Scientist: A tryptophan on one of the target's helices is the landmark of this site. The target is a DUF2007 domain-containing protein from Rhodospirillales, and the binder is an antibody Fv.

Target: MKELLRTDNPVLLSWLTARLEGEGIEALVFDAHTSSAYGSGLLALRRRVMVDDDDLPRAKRLLDEVPADDL

Starting design: VH: QVQLVQSGAEVKKPGSSVKVSCKASGGKSPGYIISWVRQAPGQGLEYLGWILPLTGLPKYNEKFKGRVTITADKSTSTAYMELSSLRSEDTAVYYCARSDIGLYSHFLTLKYWGQGTMVTVSS VL: DVVMTQSPLSLPVTLGQPASISCRSSQSLLSSDGNNYLYWFQQRPGQSPRRLIYKASNRASGVPDRFSGSGSGTDFTLKISRVEAEDVGVYYCMQSSQELPTFGQGTKLEIK

A model of the two together, with the target as the first chain:
């Protein structure tokens, strides 16, 4: 299992996991358990999206579809 | 180019329901959110809620919880907002707006707006 | 619940003069990523809202450079360097730092 992404954006997580599943890529979502209490707490709540090593290249190409939010 | 086209104006009686549609077309983003915002005559903007059409996941403003239902049909690229138990104070222009999903810690940008749908609630 | 407070609510301006609109939030909009999730919208008479500024200081595509946004944390400003007739309308700030955005009350800009 390899880390694909860390984010605190719940909508991005929901979209990404659904998109990966639609491509037949299993994704597991874990909390990032760094013992950090910095800032607003958004960083402290970041999630890790994990995929199988063999799926990582294809999963990264799916992430390339995600534009800069303000284009 | 992204376009949001909403259904036409409606006149409703108190106690009834209204369902407004918002058809999204164009654009290159693979993921987006549809928001619903209303504006009573001469008043400011009031946020109702949003939906992620890909999953059907909605989120509502608690002020409207129980009266508003937001849905989406992926096959037609159309989102819907239904408001029940209508009152005269629900008279407003109802807008849909689109936010594209990005990699950052933000997700509701309201970059694109529909033309608005006037809903009039009168006896 | 993040409360957004705009000032002034009414802003009469002479053509060609600068205008400034203040927006204050009840909570900091500065994220740990260094961005302020504060947006400005323009609504011309009879039209849908149009996004002017995203993330406090970035002009949206097609927005003239006479519009600028600034501020951080809880205090934000929209400036128009030289007001033109087409700038008449209502201006709204919006926070998008939470699961649901909230809007300011609006500032009506008029030519006097």
């Amino acid at each position: 299992m390899k880390e694909l992404l860390r984010t605190d954006n719940p909508v991005l997580l929901s979209w990404l996991t659904a998109r990966l599943e639609g491509e037949g890529i299993e994704a597991l979502v874990f909390d990032a358990h760094t013992s950090s209490a910095y800032g607003s707490g958004l960083l402290a709540l970041r999630r890790r999206v994990m995929v199988d090593d063999d799926d990582l290249p294809r999963a990264k190409r799916l992430l390339d579809e995600v534009p800069a939010d303000d284009l | 180019q992204v376009q949001l086209v909403q259904s036409g104006a409606e006149v409703k009686k108190p106690g009834s329901s209204v369902k407004v549609s918002c058809k999204a077309s164009g654009g290159k983003s693979p993921g987006y959110i549809i928001s619903w915002v209303r504006q009573a005559p001469g008043q400011g903007l009031e946020y109702l809620g949003w939906i992620l059409p890909l999953t059907g996941l909605p989120k509502y403003n608690e002020k409207f919880k129980g009266r508003v239902t937001i849905t989406a049909d992926k096959s037609t690229s159309t989102a819907y907002m239904e408001l029940s138990s209508l009152r005269s104070e629900d008279t407003a222009v109802y807008y849909c707006a689109r936010s594209d999903i990005g990699l950052y810690s933000h997700f509701l940008t309201l970059k694109y707006w529909g033309q608005g749908t006037m809903v009039t609630v009168s006896s | 619940d993040v409360v957004m407070t705009q000032s002034p609510l009414s802003l009469p301006v002479t053509l060609g003069q600068p205008a400034s609109i203040s927006c204050r939030s009840s909570q900091s909009l500065l994220s740990s990523d260094g961005n302020n999730y504060l947006y400005w919208f323009q609504q011309r008479p009879g039209q849908s809202p149009r996004r002017l500024i995203y993330k406090a200081s970035n002009r949206a595509s097609g927005v003239p450079d006479r519009f600028s946004g600034s501020g951080s944390g809880t205090d934000f400003t929209l400036k128009i360097s030289r007001v033109e007739a087409e700038d008449v309308g209502v201006y709204y700030c919006m926070q998008s730092s939470q699961e649901l955005p909230t809007f300011g009350q609006g500032t009506k800009l008029e030519i006097k």

How do they meet?

Colleague: Every structure and binding effect here is computed, not measured. Numbering runs sequentially along each chain; H: and L: mark the binder's heavy and light chains, and unprefixed residues are the target's. Hydrophobic heavy-chain residues gather around Trp15 and nearby Val11. CDR-H3 also reaches the loop at Asp8 and Asn9 and the acidic tail from Val66 to Leu71.

Scientist: The first mutant combines H:L54Y and L:Y54T. H:Leu54, in CDR-H2, rests on Trp15 and Ala18, and the framework's L:Tyr54 on Asp70. Should we expect a downgrade from the start?

Colleague: No, a predicted upgrade, and both substitutions carry forward. H:Tyr54 keeps the leucine's contacts and reaches Arg19, while H:Thr55 gains a hydrogen bond to Ser14. L:Thr54 makes no lasting contact. The larger ring probably covers the helix better, though either substitution could contribute.

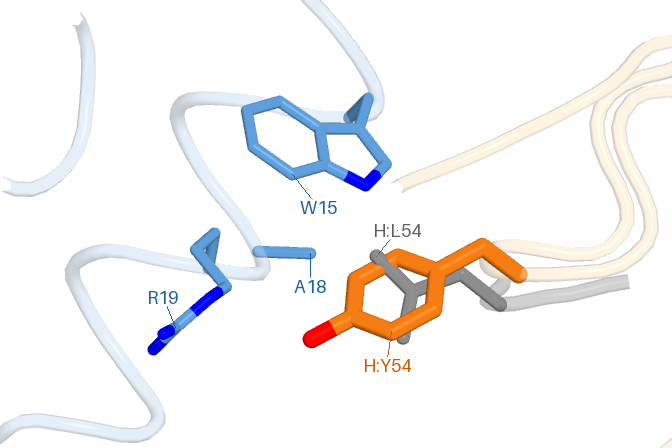
H:L54Y beside Trp15, Ala18 and Arg19, with the old side chain gray, the new one orange and target residues blue. These views use one predicted model apiece and draw its polar contacts as dashes; some don't hold up in repeat predictions, and the text doesn't count them.

Scientist: Next come H:G31A, H:L52E and H:Y54M. H:Gly31 grazes Trp15, H:Leu52 lies against Val11, Ser14 and Trp15, and H:Tyr54 spans Trp15, Ala18 and Arg19. Stronger or weaker than the best design so far?

Colleague: Much weaker, by prediction. No reliable pose emerges, so contacts cannot explain it, but burying a carboxylate against Val11 and Trp15 would plausibly be costly.

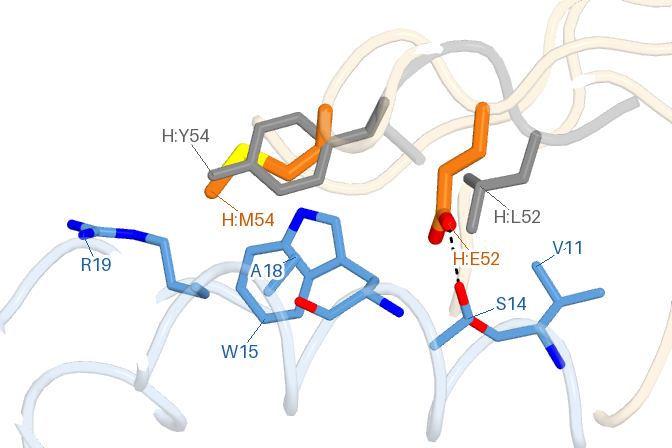
H:L52E and H:Y54M with Val11, Ser14, Trp15, Ala18 and Arg19.

Scientist: Evaluate H:G102S, H:Y104S and L:S97F. In CDR-H3, H:Gly102 skims Asn9, Leu12, Val66 and Pro67, and H:Tyr104 leans on Ala68; L:Ser97 has no stable partner. Better binder, worse or equivalent?

Colleague: A better predicted binder, so all three join the best design so far. H:Ser102 fits against Pro67, Asp69 and Asp70. Both new serines hydrogen-bond to Asn9 through their backbones, and H:Ser104 pairs with Ala68's backbone. H:Ser105 bonds to Asp8, and H:Asp100's backbone to Asp70 despite their like charges, while L:Arg51 loses its salt bridge to Asp70. L:Phe97 stays out of steady contact. Small polar residues may seat the loop against the tail, but no substitution is isolated.

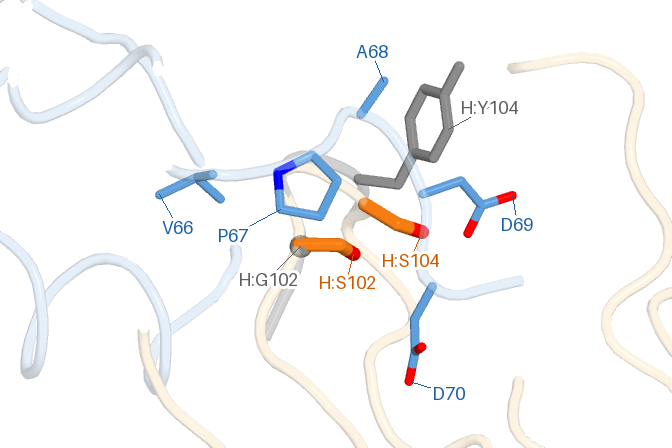
H:G102S and H:Y104S along Val66 to Asp70.

Scientist: H:Y54L and H:S102G revert the tyrosine on the helix and the serine against the tail. Do you estimate that they improve, impair or maintain binding?

Colleague: They likely impair it, greatly. H:Leu54 still reaches the tyrosine's partners, but H:Gly102 keeps only its backbone bond to Asn9, and H:Asp100 releases Asp70. A looser hold on the tail may be responsible, even with L:Arg51's salt bridge restored.

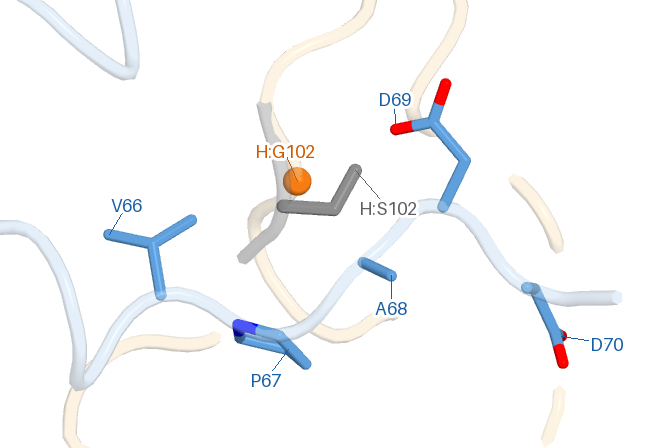
H:S102G beside Val66 to Asp70.

Scientist: Take H:Y54L, H:S104Y and H:F107S. The tyrosine covers the helix, H:Ser104 bonds to Asn9 and Ala68, and H:Phe107 in CDR-H3 lies across Asn9, Pro10 and Val11. How does recognition change?

Colleague: Predicted recognition worsens. H:Tyr104 keeps the Ala68 bond but drops Asn9. H:Ser107 bonds to Asn9 and touches Val11, but leaves Pro10. H:Leu52 also loses Val11, and H:Thr55 its Ser14 bond. The new polar contacts apparently cannot replace the lost packing.

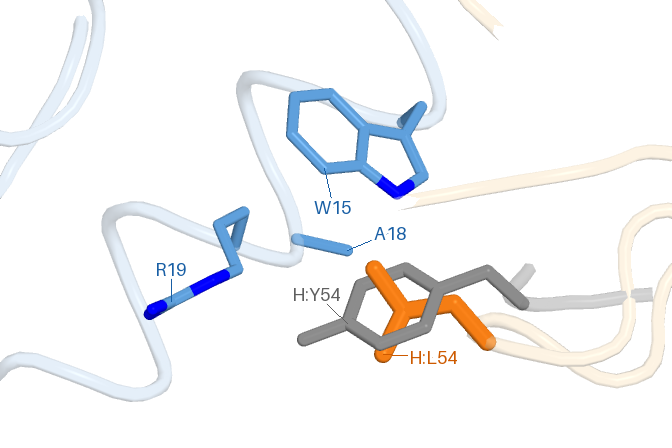
H:Y54L against Trp15, Ala18 and Arg19.

Scientist: H:Y54Q and H:F107P replace the rings over Trp15 and Pro10, while L:D33N changes a CDR-L1 residue with no lasting contact. In what direction, if any, would binding move?

Colleague: Sharply downward in the prediction. H:Gln54 retains only Trp15 and H:Pro107 only Val11, and H:Ser102 loses its Asn9 bond. Reduced coverage is a likely cause, and proline may also constrain the loop.

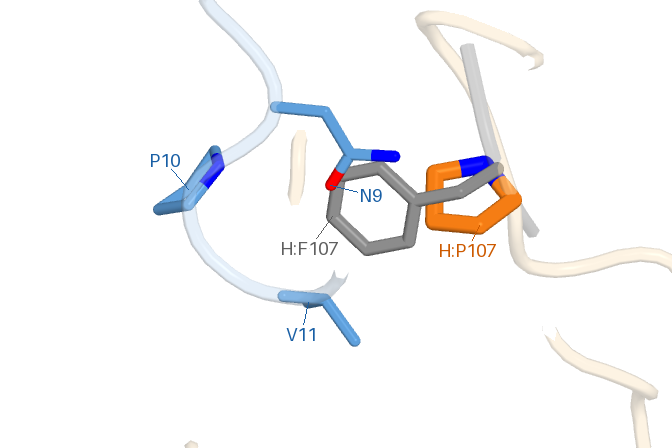
H:F107P beside Asn9, Pro10 and Val11.

Scientist: H:S102F and H:F107L alter the serine between Asn9 and the tail, and the ring across Asn9 to Val11. Is this mutant a downgrade?

Colleague: Yes, a large predicted downgrade. H:Phe102 contacts Pro67 through Asp70 but lacks the Asn9 bond, and H:Leu107 holds only Pro10. H:Thr55 also leaves Ser14. More bulk against the tail seemingly fails to offset those losses.

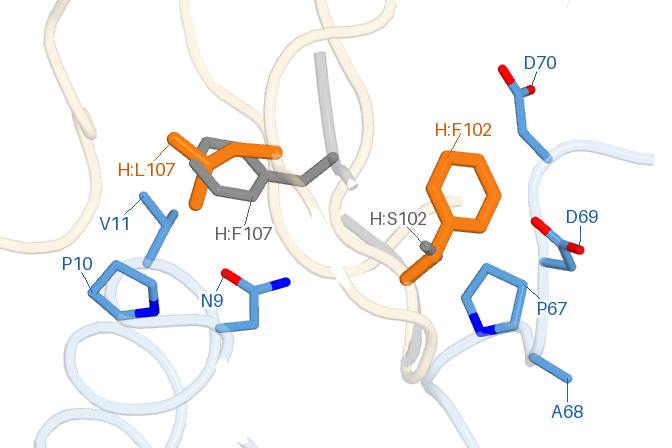
H:S102F and H:F107L with Asn9 to Val11 and Pro67 to Asp70.

Scientist: Consider H:T55V and H:S102K. H:Thr55, in CDR-H2, hydrogen-bonds to Ser14, and H:Ser102 meets Asn9 and the tail. Stronger or weaker?

Colleague: Far weaker, as modelled. Valine resembles threonine but lacks its hydroxyl, and merely brushes the helix. H:Lys102 keeps the serine's contacts without forming a salt bridge, and H:Asp100 loses Asp70. The missing Ser14 bond may matter, as may an unpaired lysine charge.

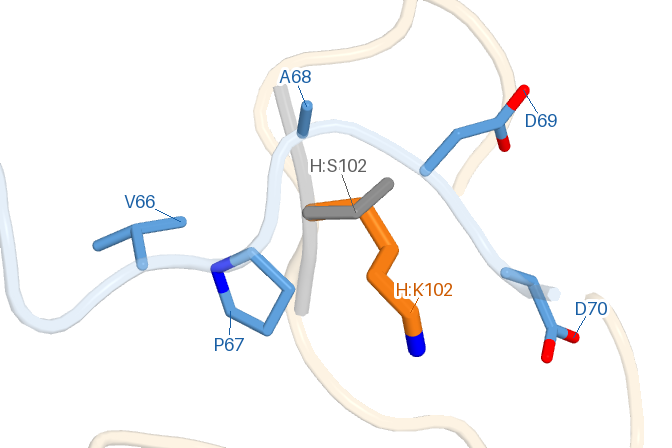
H:S102K alongside Val66 to Asp70.

Scientist: Evaluate H:Y54L, H:T55Q and H:S105D. The first two positions face the helix around Ser14 and Trp15, while H:Ser105 bonds to Asp8. Better, worse or equivalent?

Colleague: A much worse predicted binder. H:Gln55 preserves the Ser14 bond, but H:Leu54 loses steady contact. H:Asp105 gains a hydrogen bond to Thr7 and a salt bridge with Arg46, yet sits close to Asp8. Repulsion there and the uncovered helix probably outweigh the gains.

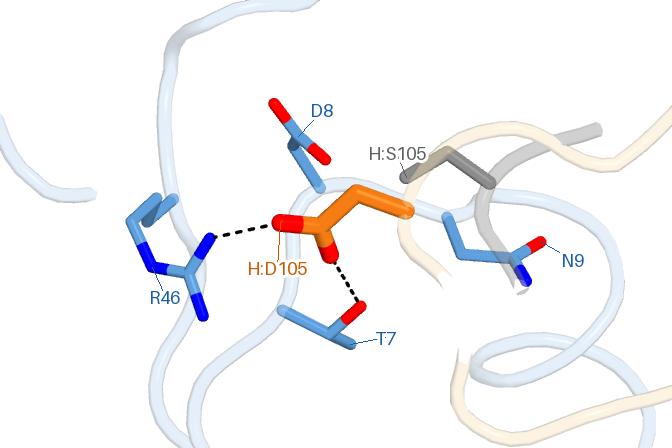
H:S105D among Thr7, Asp8, Asn9 and Arg46.

Scientist: Now H:Y54L and H:F107S replace the rings over Trp15 and Pro10, with H:Ser104 retained. Would that improve, impair or maintain binding?

Colleague: It is expected to impair binding. H:Leu54 keeps its helix partners, but H:Ser107 again bonds to Asn9 and leaves Pro10, and hydrogen bonds to Ser14 and Trp15 disappear. The pair is thus unfavorable without H:S104Y, perhaps because smaller side chains brace the helix less well.

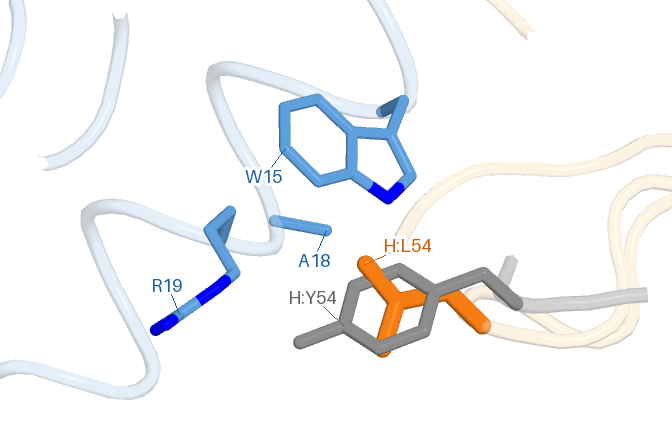
H:Y54L facing Trp15, Ala18 and Arg19.

Scientist: What about H:W50V, H:T55L and H:F107R? H:Trp50 and H:Phe107 both press on Val11, and H:Thr55 bonds to Ser14. How is recognition altered?

Colleague: It is predicted to worsen greatly. Without a trustworthy pose, I can only infer that removing aromatic cover from Val11, adding a charge nearby and losing the threonine hydroxyl suit this surface poorly.

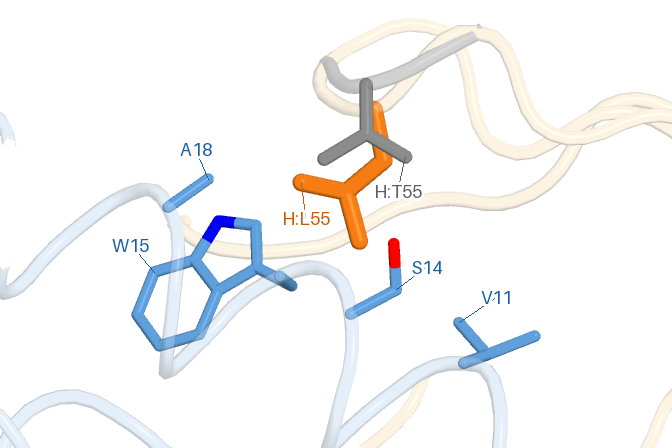
H:T55L laid onto the earlier design's pose, near Val11, Ser14, Trp15 and Ala18.

Scientist: Another mutant carries H:L52F, H:S102G and H:F107P. The leucine touches Val11, Ser14 and Trp15, the serine Asn9 and the tail, and the phenylalanine Asn9 to Val11. Which way, if any, does binding move?

Colleague: Steeply downward, as computed. H:Phe52 keeps the leucine's partners, but H:Gly102 makes only glancing contact, H:Pro107 misses Pro10, and backbone bonds to Ala68 and Asp70 vanish. Glycine's flexibility and proline's rigidity may together unsettle CDR-H3.

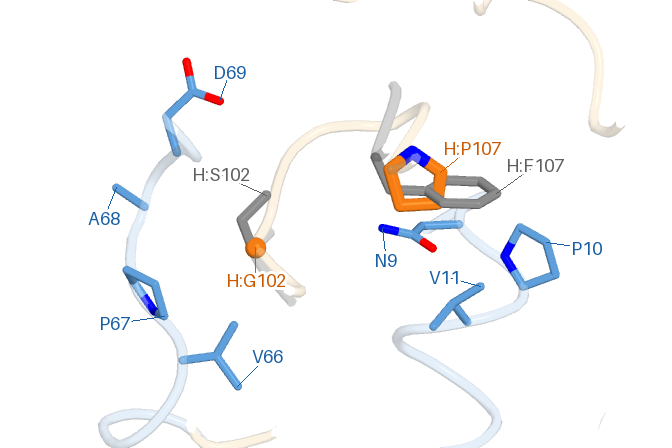
H:S102G and H:F107P with Asn9 to Val11 and Val66 to Asp69.

Scientist: Take H:Y54F, H:L103I and L:E99D. H:Tyr54 covers the helix, H:Leu103 touches Leu12, Val66 and Ala68 while bonding to Pro67's backbone, and L:Glu99 meets Pro10. Should this count as a downgrade?

Colleague: No, essentially a lateral move in the prediction, and it is not carried forward. H:Phe54 keeps the tyrosine's contacts, suggesting that the hydroxyl is dispensable. H:Ile103 gives up only Leu12, and the shorter L:Asp99 loses Pro10, with little apparent net cost.

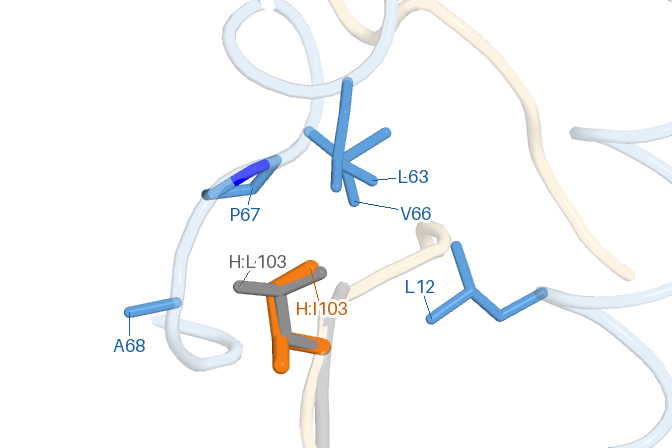
H:L103I among Leu12, Leu63, Val66, Pro67 and Ala68.

Scientist: H:G31Y, H:L57F and H:S99I enlarge residues with only faint contacts: H:Gly31 with Trp15, H:Leu57 with Pro10 and Ser14, and H:Ser99 with Asp70. Stronger or weaker?

Colleague: Predicted binding is much weaker. H:Tyr31 lies against Trp15 and Val66 and hydrogen-bonds to Arg19 and Glu65, but its CDR-H1 neighbor H:Pro30 loses Trp15 and Glu65. H:Phe57 and H:Ile99 add no firm contact. The tyrosine may displace a useful neighbor, though the other substitutions could share the blame.

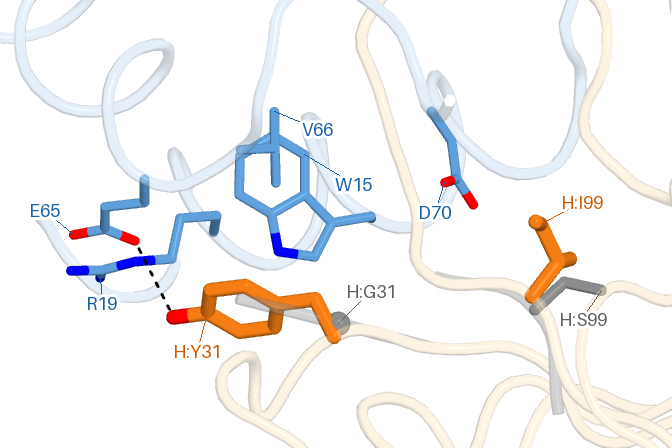
H:G31Y and H:S99I with Trp15, Arg19, Glu65, Val66 and Asp70.

Scientist: Evaluate H:Y54Q, H:D100E and H:F107P. The rings cover Trp15 and Pro10, and H:Asp100 bonds through its backbone to the similarly charged Asp70. Better, worse or equivalent?

Colleague: A worse binder, by prediction. H:Gln54 touches only Trp15 and H:Pro107 only Asn9. H:Glu100 keeps the backbone bond without the close charge clash, and H:Lys111 forms a salt bridge with Asp70. That may explain why the loss is milder than when L:D33N accompanies the same ring replacements.

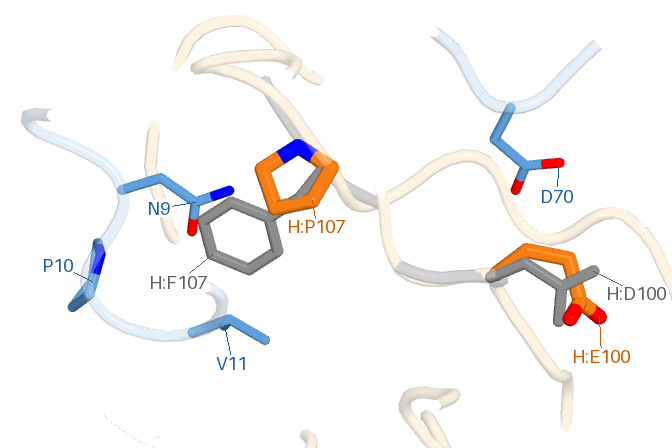
H:F107P and H:D100E with Asn9, Pro10, Val11 and Asp70.

Scientist: H:L52Y and H:L103I change the leucine against Val11, Ser14 and Trp15, and the one between Leu12 and the tail. Is binding improved, impaired or maintained?

Colleague: Severely impaired, the prediction suggests. The pose shifts: H:Tyr52 retains only Val11, H:Trp50 loses Val11 and H:Tyr54 loses Trp15. H:Ile103 trades Leu12 for Leu5 and Leu63. Since that isoleucine also appears in the neutral mutant, crowding by H:Tyr52 is the likelier cause.

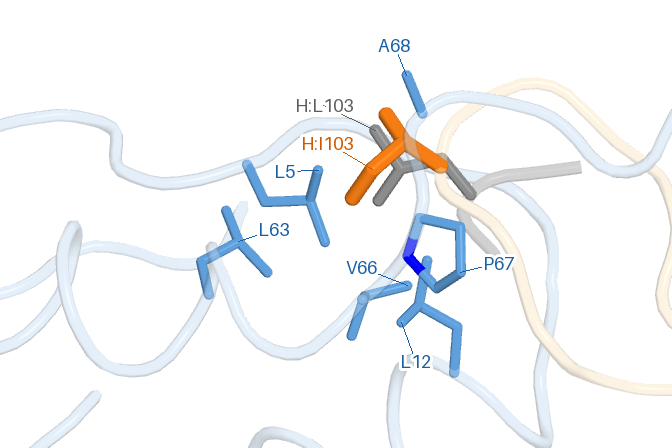
H:L103I with Leu5, Leu12, Leu63 and Val66 to Ala68.

Scientist: H:T55M and H:S105K replace the residues that hydrogen-bond to Ser14 and Asp8, respectively. What happens to recognition?

Colleague: Computed recognition worsens greatly, with no dependable pose to explain why. Lysine might seem suited to Asp8, but these long side chains may fit poorly where short hydroxyl-bearing ones sit.

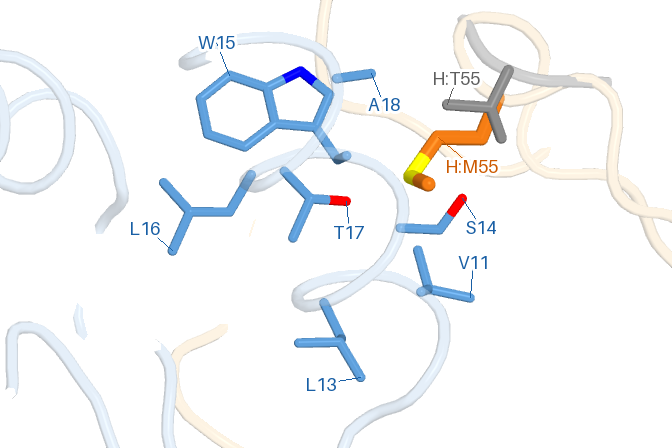
H:T55M laid onto the earlier design's pose, near Val11 and Leu13 to Ala18.

Scientist: Consider H:Y54L, H:S104Y and H:T109S. H:Tyr54 covers the helix, H:Ser104 bonds to Asn9 and Ala68, and H:Thr109 both rests on and hydrogen-bonds to Asp70. In what direction, if any, would binding move?

Colleague: Far downward, as predicted. H:Leu54 keeps its partners, H:Tyr104 loses Asn9, and H:Ser109, lacking threonine's methyl group, retains only the hydrogen bond. H:Leu52 leaves Val11 and H:Thr55 leaves Ser14. Losses at both helix and tail probably add up.

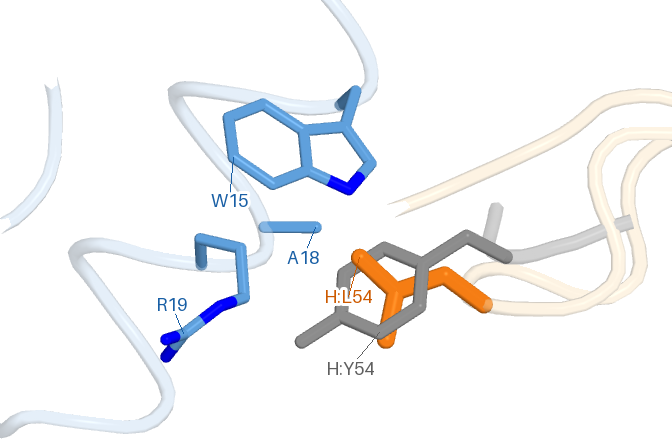
H:Y54L next to Trp15, Ala18 and Arg19.

Scientist: Which design is best overall?

Colleague: The third mutant, carrying H:L54Y, H:G102S, H:Y104S, L:Y54T and L:S97F. It is predicted to bind far better than the start, with a confidently modelled interface.

Its sequence: VH: QVQLVQSGAEVKKPGSSVKVSCKASGGKSPGYIISWVRQAPGQGLEYLGWILPYTGLPKYNEKFKGRVTITADKSTSTAYMELSSLRSEDTAVYYCARSDISLSSHFLTLKYWGQGTMVTVSS VL: DVVMTQSPLSLPVTLGQPASISCRSSQSLLSSDGNNYLYWFQQRPGQSPRRLITKASNRASGVPDRFSGSGSGTDFTLKISRVEAEDVGVYYCMQSFQELPTFGQGTKLEIK

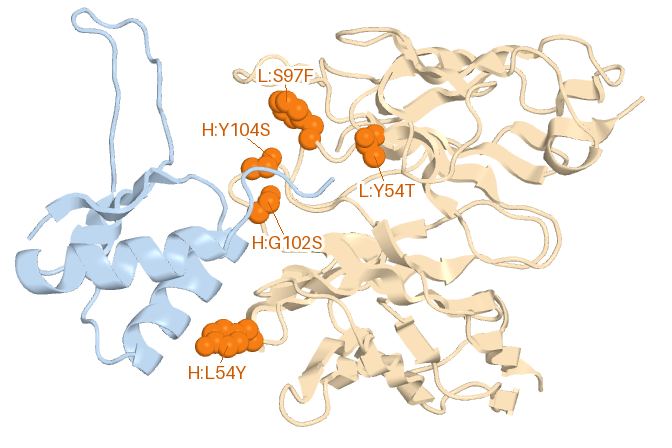
The final complex, with the target pale blue, the binder pale orange and side chains that differ from the start as orange spheres.

Scientist: So what does this target want from a binder?

Colleague: Because the substitutions come in groups, single-position preferences are inferences. On the helix, the predictions favor hydrophobic cover: H:Trp50, H:Leu52 and H:Phe107 around Val11, H:Pro30 against Trp15, and tyrosine or phenylalanine at H:54 spanning Trp15, Ala18 and Arg19.

Around that patch they favor short hydroxyl-bearing residues, with H:Thr55 at Ser14, H:Ser105 at Asp8 and H:Thr109 at Asp70. Serines at H:102 and H:104, flanking an aliphatic residue at H:103, suit a loop whose backbone bonds to Asn9 and the tail.

They disfavor mutants that remove the rings at H:54 or H:107, put charge in the hydrophobic patch, enlarge H:31 or H:52, or replace the small polar residues at H:55, H:102 and H:105. Even lysine near the target's aspartates brings no predicted gain in these combinations.